The target is an Immunity MXAN-0049 domain-containing protein from Cystobacterineae: MEGQSEPYFILNALRIIRCIDDARCEEVRYWRPEDGDPDKVGQYRVVAGMRIDPSKVGDSHIFRPWGWTVALLVSERLKQVMEEEGITGTKFVEVA

The starting binder is an antibody Fv: VH: EVQLVESGGGLVQPKGSLKLSCAASGFTFSDSLMNWVRQAPGKGLEWVARILSKASGSVTYYADSVKDRFTISRDDSQSMLYLQMNNLKTEDTAMYYCVRNWFYYWGQGTSVTVSS VL: DIQMTQSPASLSASVGETVTITCRASGNVAGPVAWFQQKQGKSPQLLVYNADNLLDGVPSRFSGSGSGTQYSLKINSLQPEDFGSYYCQHTLSDEPTFGGGTKLEIK

The site centers on target residues 20 to 33, where a short helix carrying Asp22, Ala23 and Arg24 leads into a strand running from Glu26 to Tyr30. Numbering is sequential along each chain, and residues without a heavy-chain or light-chain label belong to the target.

All structures and binding effects here are computed, not measured, and may be mistaken. Each variant is built on and compared with the working design, the best so far. At first that is the starting antibody, which the modelling cannot place reliably on the target.

Q: Suppose heavy-chain S53R is introduced. What happens to binding?

A: It probably weakens. Neither serine nor arginine at this CDR-H2 position gives a trustworthy pose, so there are no contacts to explain the drop. Serine stays.

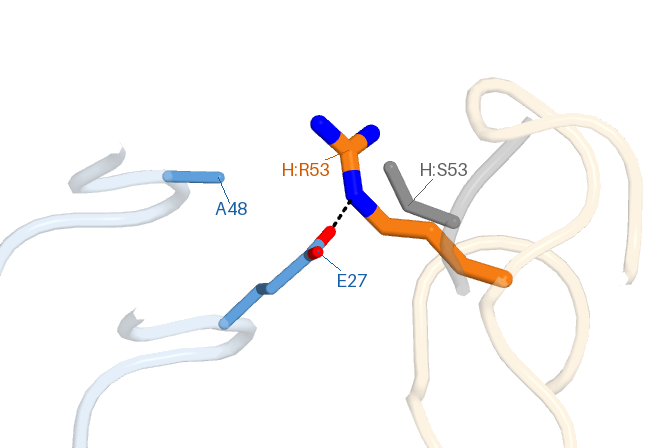
Heavy-chain S53R near target Glu27 and Ala48, with the old side chain gray, the new one orange and target residues blue. Only one of the repeated predictions is pictured each time, with dashes for its possible hydrogen bonds; the discussion ignores those that don't recur across predictions.

Q: Does light-chain T91N enhance affinity?

A: Yes, predicted affinity is greatly enhanced, and this becomes the working design. The antibody now settles into a defined pose. The new asparagine only grazes Tyr30, too little to explain the gain, so it may act indirectly by shaping CDR-L3.

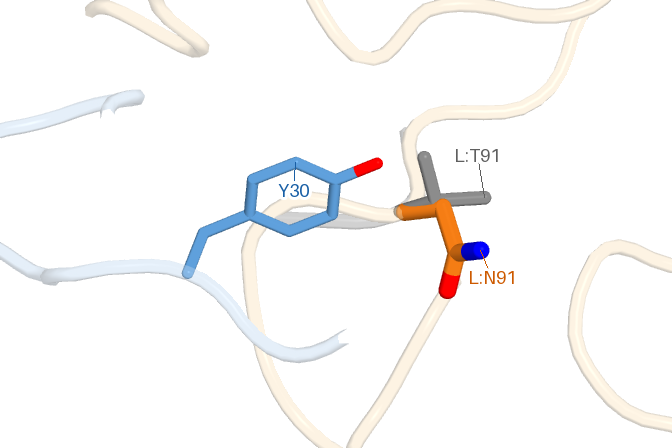
Light-chain T91N beside target Tyr30.

Q: Does light-chain L55G improve binding?

A: No, it makes predicted binding much worse. The CDR-L2 leucine brushes Ala23, while glycine makes no lasting contact. Despite new contacts with Asp21 and Glu26, hydrogen bonds are lost from light-chain Asn53 to Lys56 and from heavy-chain Arg100 to the Arg24 backbone. Glycine may leave the loop too flexible.

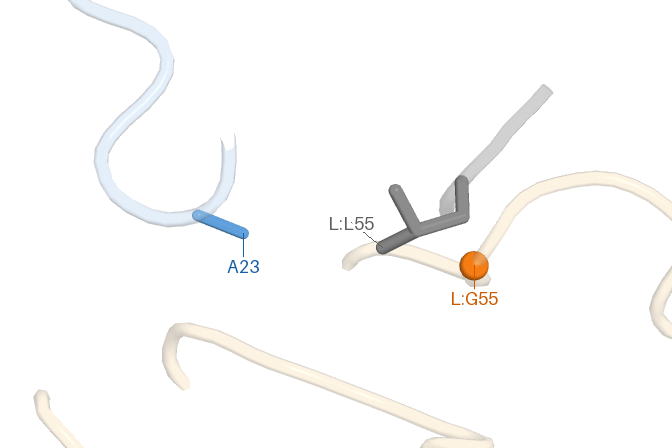
Light-chain L55G beside target Ala23.

Q: Will heavy-chain Y104N let the binder engage the target more strongly?

A: No, far less strongly in the prediction. The CDR-H3 tyrosine rests against Ala23 and Arg24, and asparagine trades that packing for a hydrogen bond to the Ala23 backbone. Contacts shift elsewhere too, and heavy-chain Leu33 loses its backbone bond with Glu26. This spot seems to need nonpolar bulk.

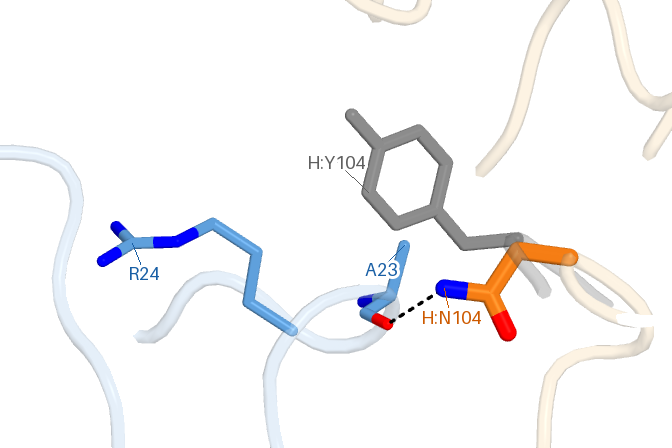
Heavy-chain Y104N with target Ala23 and Arg24.

Q: Does light-chain G31D/L55D/L92I give the target a stronger partner?

A: No, a much weaker one is predicted. The new aspartates at 31 and 55 form salt bridges with Arg18 and Arg24 respectively, and isoleucine keeps leucine's contact with Tyr30. Heavy-chain Arg100, however, gives up its bond to the Arg24 backbone and pairs with Glu26. Added salt bridges do not guarantee a better design, and no single mutation can be blamed.

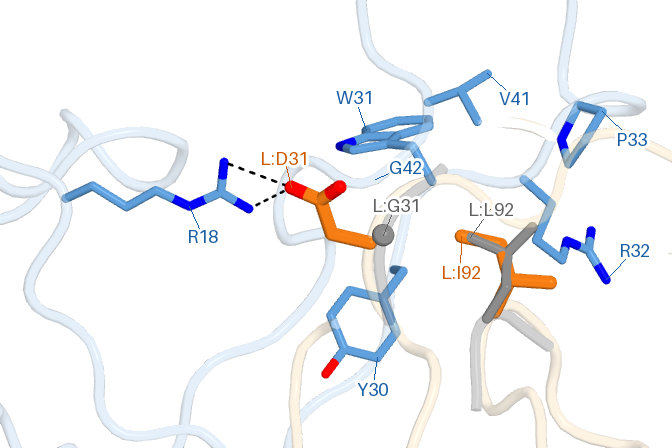
Light-chain L92I and G31D, with target residues including Arg18, Tyr30 and Arg32.

Q: Suppose heavy-chain S32E and light-chain S93T/D94Y go in together. What happens?

A: Binding likely weakens sharply, and the pose becomes uncertain. The serines had only light contacts, heavy-chain Ser32 with Glu26 and light-chain Ser93 with Arg32, but light-chain Asp94 formed a salt bridge with Arg29. Removing that charge could hurt, as could placing a glutamate near Glu26.

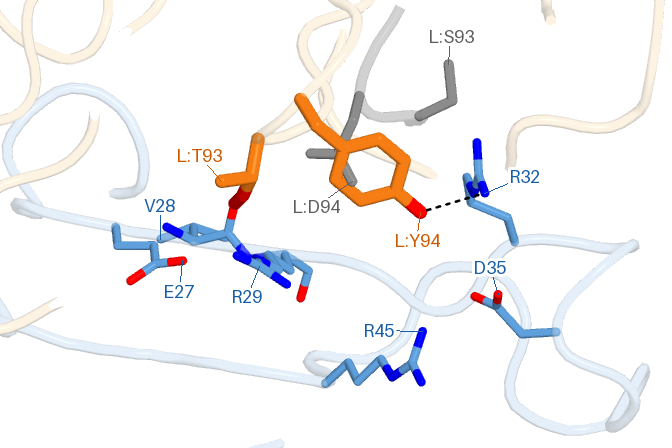
Light-chain D94Y and S93T, with target residues including Arg29 and Arg32.

Q: Does the heavy-chain D31S/S53L/R100N variant show enhanced affinity?

A: No, predicted affinity is greatly diminished, with no dependable pose. The variant removes an unfavorable pairing of heavy-chain Asp31 with Glu26. It also removes the heavy-chain Ser53 hydroxyl that bonds to Glu27, and heavy-chain Arg100, which bonds to the backbone of Arg24 and Cys25. Those losses plausibly outweigh any relief from repulsion.

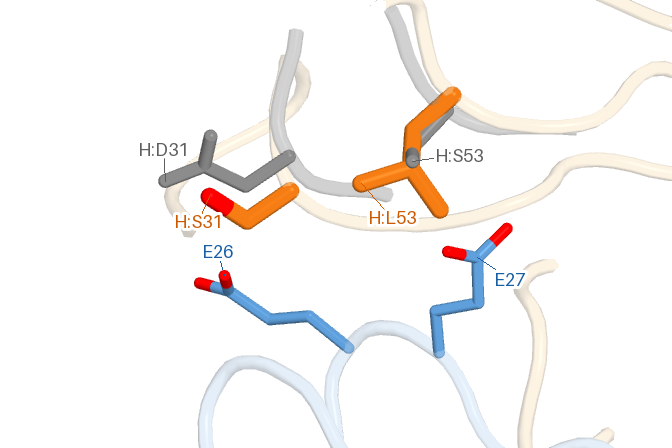
Heavy-chain D31S and S53L, laid onto the earlier design's pose, near target Glu26 and Glu27.

Q: Does heavy-chain L33H improve binding?

A: No, predicted binding is far worse, and the antibody can no longer be placed reliably. This CDR-H1 leucine lies against Glu27 and Arg29 while its backbone bonds to that of Glu26. A rigid, polar ring probably fits poorly so close to the target strand.

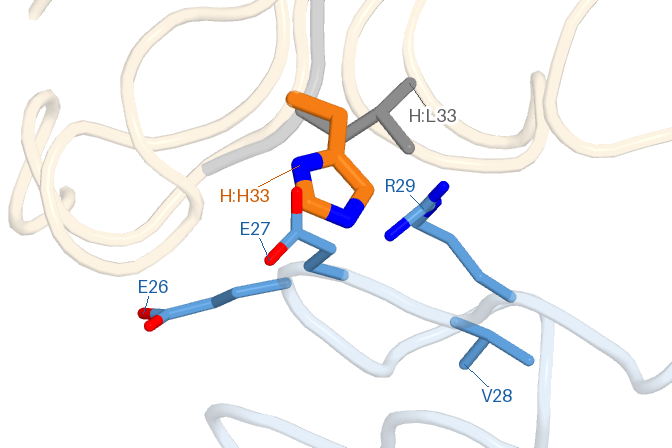
Heavy-chain L33H, laid onto the earlier design's pose, beside target residues Glu26 through Arg29.

Q: Will heavy-chain D31R/W102G with light-chain L55D make the binder engage more strongly?

A: Yes, more strongly in the prediction, and this becomes the working design. Heavy-chain Arg31 lies against Glu26, replacing a like-charge pairing with a complementary one. Light-chain Asp55 forms a salt bridge with Arg24, although it sits near the acidic Asp21.

There are costs. Glycine gives up tryptophan's packing against Asp22, Ala23, Val28 and Tyr30, along with its hydrogen bond to Tyr30, and heavy-chain Asn101 loses its bond to the Asp22 backbone. Better charge matching may compensate, but the credit belongs to the set: light-chain L55D also appeared in a variant that fared badly.

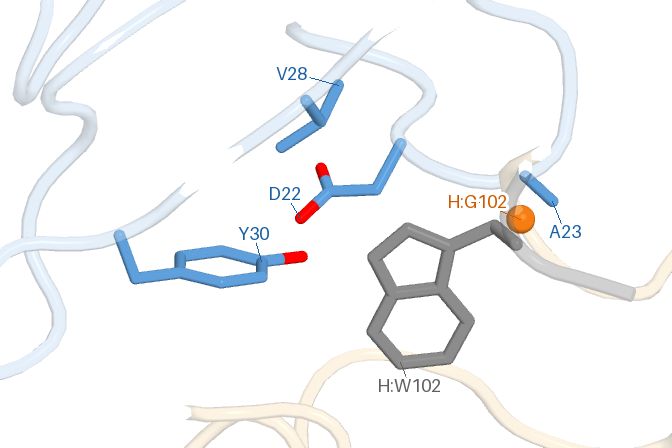
Heavy-chain W102G with target Asp22, Ala23, Val28 and Tyr30.

Q: Does light-chain N91K give the target a stronger partner?

A: No, an equivalent one is predicted, so asparagine stays. Lysine skims Tyr30 just as asparagine does, while heavy-chain Arg100 loses its bond to the Cys25 backbone. The earlier gain at this position apparently does not require asparagine specifically.

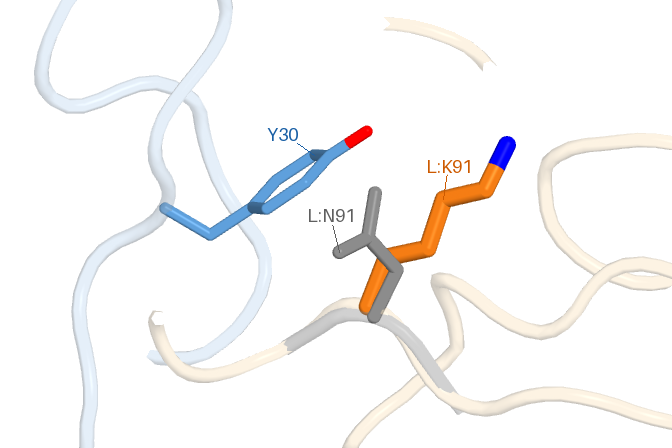
Light-chain N91K beside target Tyr30.

Q: Suppose heavy-chain L33I is introduced. What happens to binding?

A: It probably weakens a great deal. Isoleucine keeps leucine's contacts with Glu26, Glu27 and Arg29, but heavy-chain Ser53 loses its backbone bond to Glu27 and heavy-chain Arg100 its bond to Cys25. Branching closer to the backbone may nudge neighboring loops out of place. Together with the histidine result, this suggests that leucine's exact shape matters.

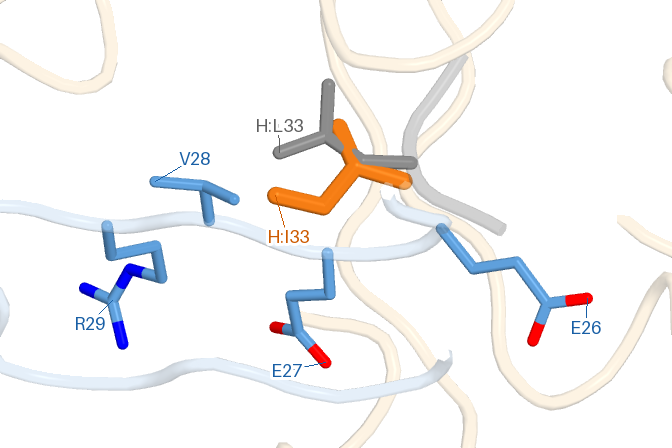
Heavy-chain L33I beside target residues Glu26 through Arg29.

Q: Does the heavy-chain Y104L variant show enhanced affinity?

A: Yes, predicted affinity is enhanced, and this becomes the working design. Leucine still nestles against Ala23 and Arg24, though it cannot make the hydrogen bond that tyrosine now has with Arg24. Heavy-chain Asn101 also regains its bond to the Asp22 backbone. Since asparagine lost the packing and fared poorly, nonpolar contact seems to count for more here than a hydrogen bond.

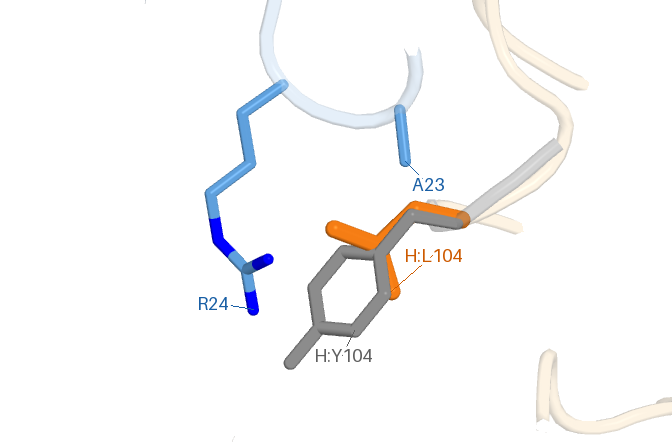
Heavy-chain Y104L with target Ala23 and Arg24.

Q: Does light-chain E95P improve binding?

A: No, it makes predicted binding worse. Neither residue holds a contact with the target, but neighboring light-chain Asp94 loses its salt bridge with Arg29, while light-chain Ser93 settles against Arg32. Proline restricts the backbone and may turn CDR-L3 away from that charge pairing.

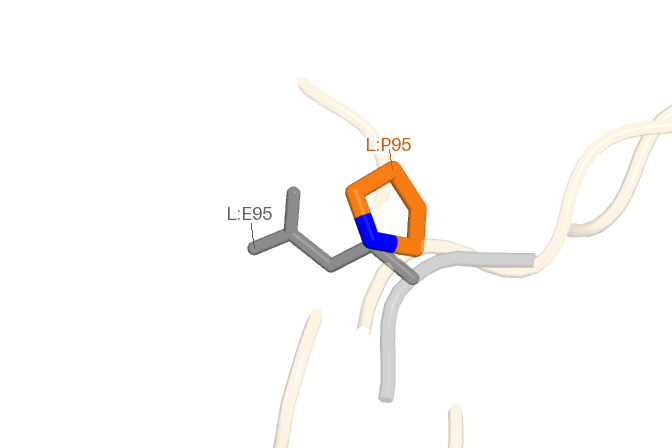
Light-chain E95P, with no target residue close enough to be drawn.

Q: Will heavy-chain L52F with light-chain N53S/L92I make the binder engage more strongly?

A: No, about as strongly in the prediction, so the working design stands. Phenylalanine adds Glu27 to leucine's contact with Arg29, serine keeps the hydrogen bond to Lys56, and isoleucine reaches Arg32 as well as Tyr30. Light-chain Asp94 gains a salt bridge with Arg32. In exchange, heavy-chain Leu33 loses Arg29 and heavy-chain Asn101 loses Asp22, so the changes may cancel.

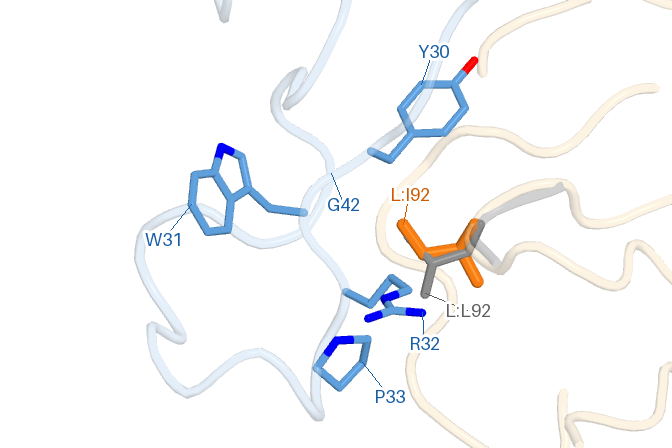
Light-chain L92I, with target residues including Tyr30 and Arg32.

Q: Does light-chain S93Q give the target a stronger partner?

A: No, the prediction is an equivalent one, and serine stays. The longer glutamine lies along Arg32, which serine only brushes, and light-chain Asp94 again pairs with that arginine. Extra contact with this loop residue seems to add little.

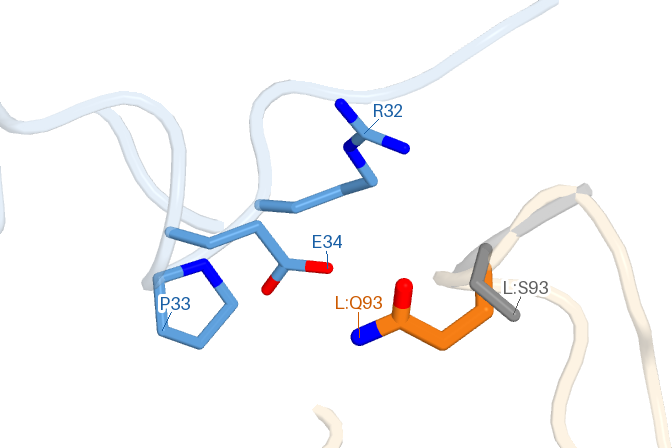
Light-chain S93Q near target Arg32, Pro33 and Glu34.

Q: Suppose heavy-chain L52F is combined with light-chain Y49D/N91I. What happens?

A: Binding probably weakens. Phenylalanine again spans Glu27 and Arg29, and isoleucine sits against Tyr30. Light-chain Tyr49, a framework residue, covers Asp21, Asp22 and Ala23, whereas aspartate bonds to the Ala23 backbone and brings negative charge close to Asp21. Light-chain Asn50 also loses its hydrogen bond to Tyr44. The lost ring and added repulsion are plausible culprits, though this variant does not isolate them.

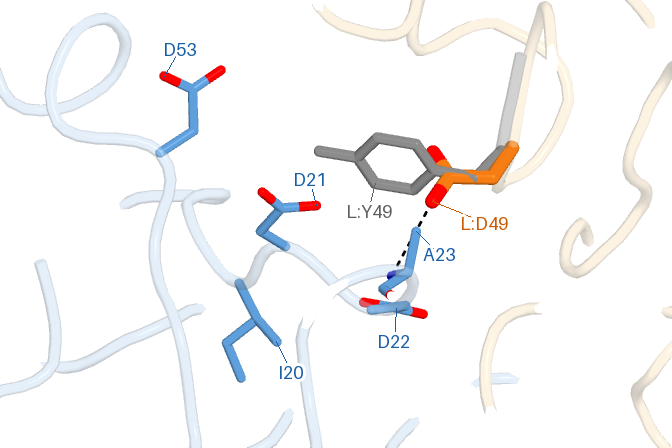
Light-chain Y49D, with target residues including Asp21, Asp22 and Ala23.

Q: Does heavy-chain S56N with light-chain P32W/Y49E enhance affinity?

A: No, predicted affinity is diminished. Asparagine preserves serine's hydrogen bond to Glu27, and tryptophan extends proline's contacts with Tyr30 and Gly42 to Gln43 and Tyr44. Glutamate bonds to the Ala23 backbone but sits near both Asp21 and Asp22. Light-chain Asn50 again loses Tyr44, and light-chain Ala30 loses Val41. Repulsion may be responsible, though the bulky tryptophan could contribute.

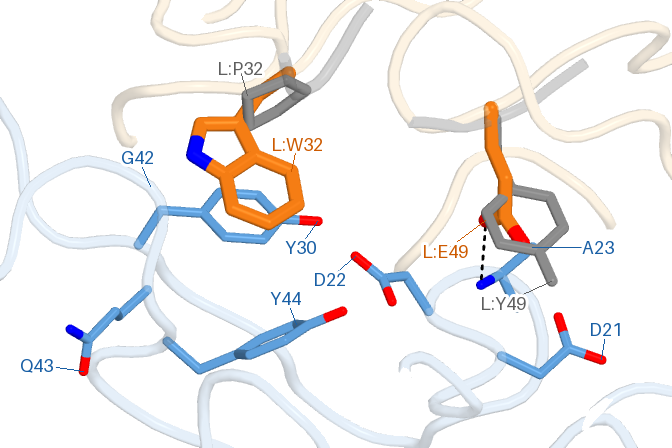
Light-chain Y49E and P32W, with target residues including Asp21, Asp22, Tyr30 and Tyr44.

The best design overall carries heavy-chain D31R/W102G/Y104L and light-chain L55D/T91N: VH: EVQLVESGGGLVQPKGSLKLSCAASGFTFSRSLMNWVRQAPGKGLEWVARILSKASGSVTYYADSVKDRFTISRDDSQSMLYLQMNNLKTEDTAMYYCVRNGFLYWGQGTSVTVSS VL: DIQMTQSPASLSASVGETVTITCRASGNVAGPVAWFQQKQGKSPQLLVYNADNLDDGVPSRFSGSGSGTQYSLKINSLQPEDFGSYYCQHNLSDEPTFGGGTKLEIK

It has a confidently modelled interface and is predicted to bind far better than the starting antibody.

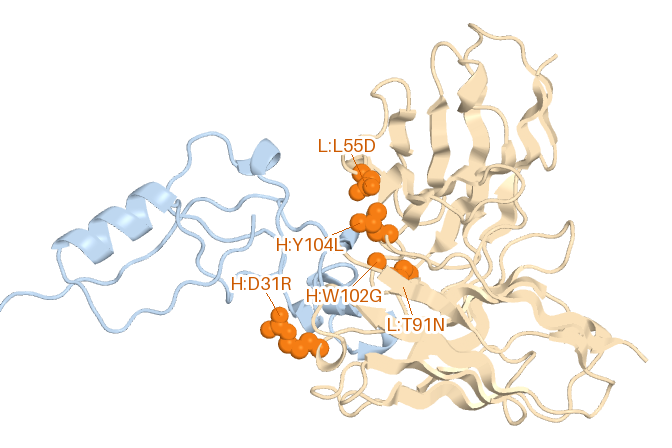
The final complex, with the target pale blue, the binder pale orange and side chains that differ from the start as orange spheres.

So what does this target want? Along its strand, the predictions favor close fit and hydrogen bonds: leucine at heavy-chain 33, small polar residues at heavy-chain 53 and 56 for Glu27, and heavy-chain Arg100 and Asn101 bonding to the target backbone between Asp22 and Val28. At the helix they favor packing, with leucine at heavy-chain 104 against Ala23 and Arg24, and tyrosine at light-chain 49 over Asp21 to Ala23. Light-chain Pro32 and Leu92 cover Tyr30, while light-chain Asn50 and Asn53 supply hydrogen bonds to Tyr44 and Lys56. Nearby, light-chain 91 does better as asparagine than as threonine, and lysine serves about equally.

The favored design also matches charges, pairing heavy-chain Arg31 with Glu26, light-chain Asp55 with Arg24, and light-chain Asp94 with Arg29, although the first two were never tested alone.

The predictions argue against histidine or isoleucine at heavy-chain 33, asparagine at heavy-chain 104, glycine at light-chain 55 and proline at light-chain 95. More tentatively, they disfavor acids at light-chain 49. Extra contacts alone bring no dependable predicted gain, especially when they disturb the hydrogen bonds to the target's backbone.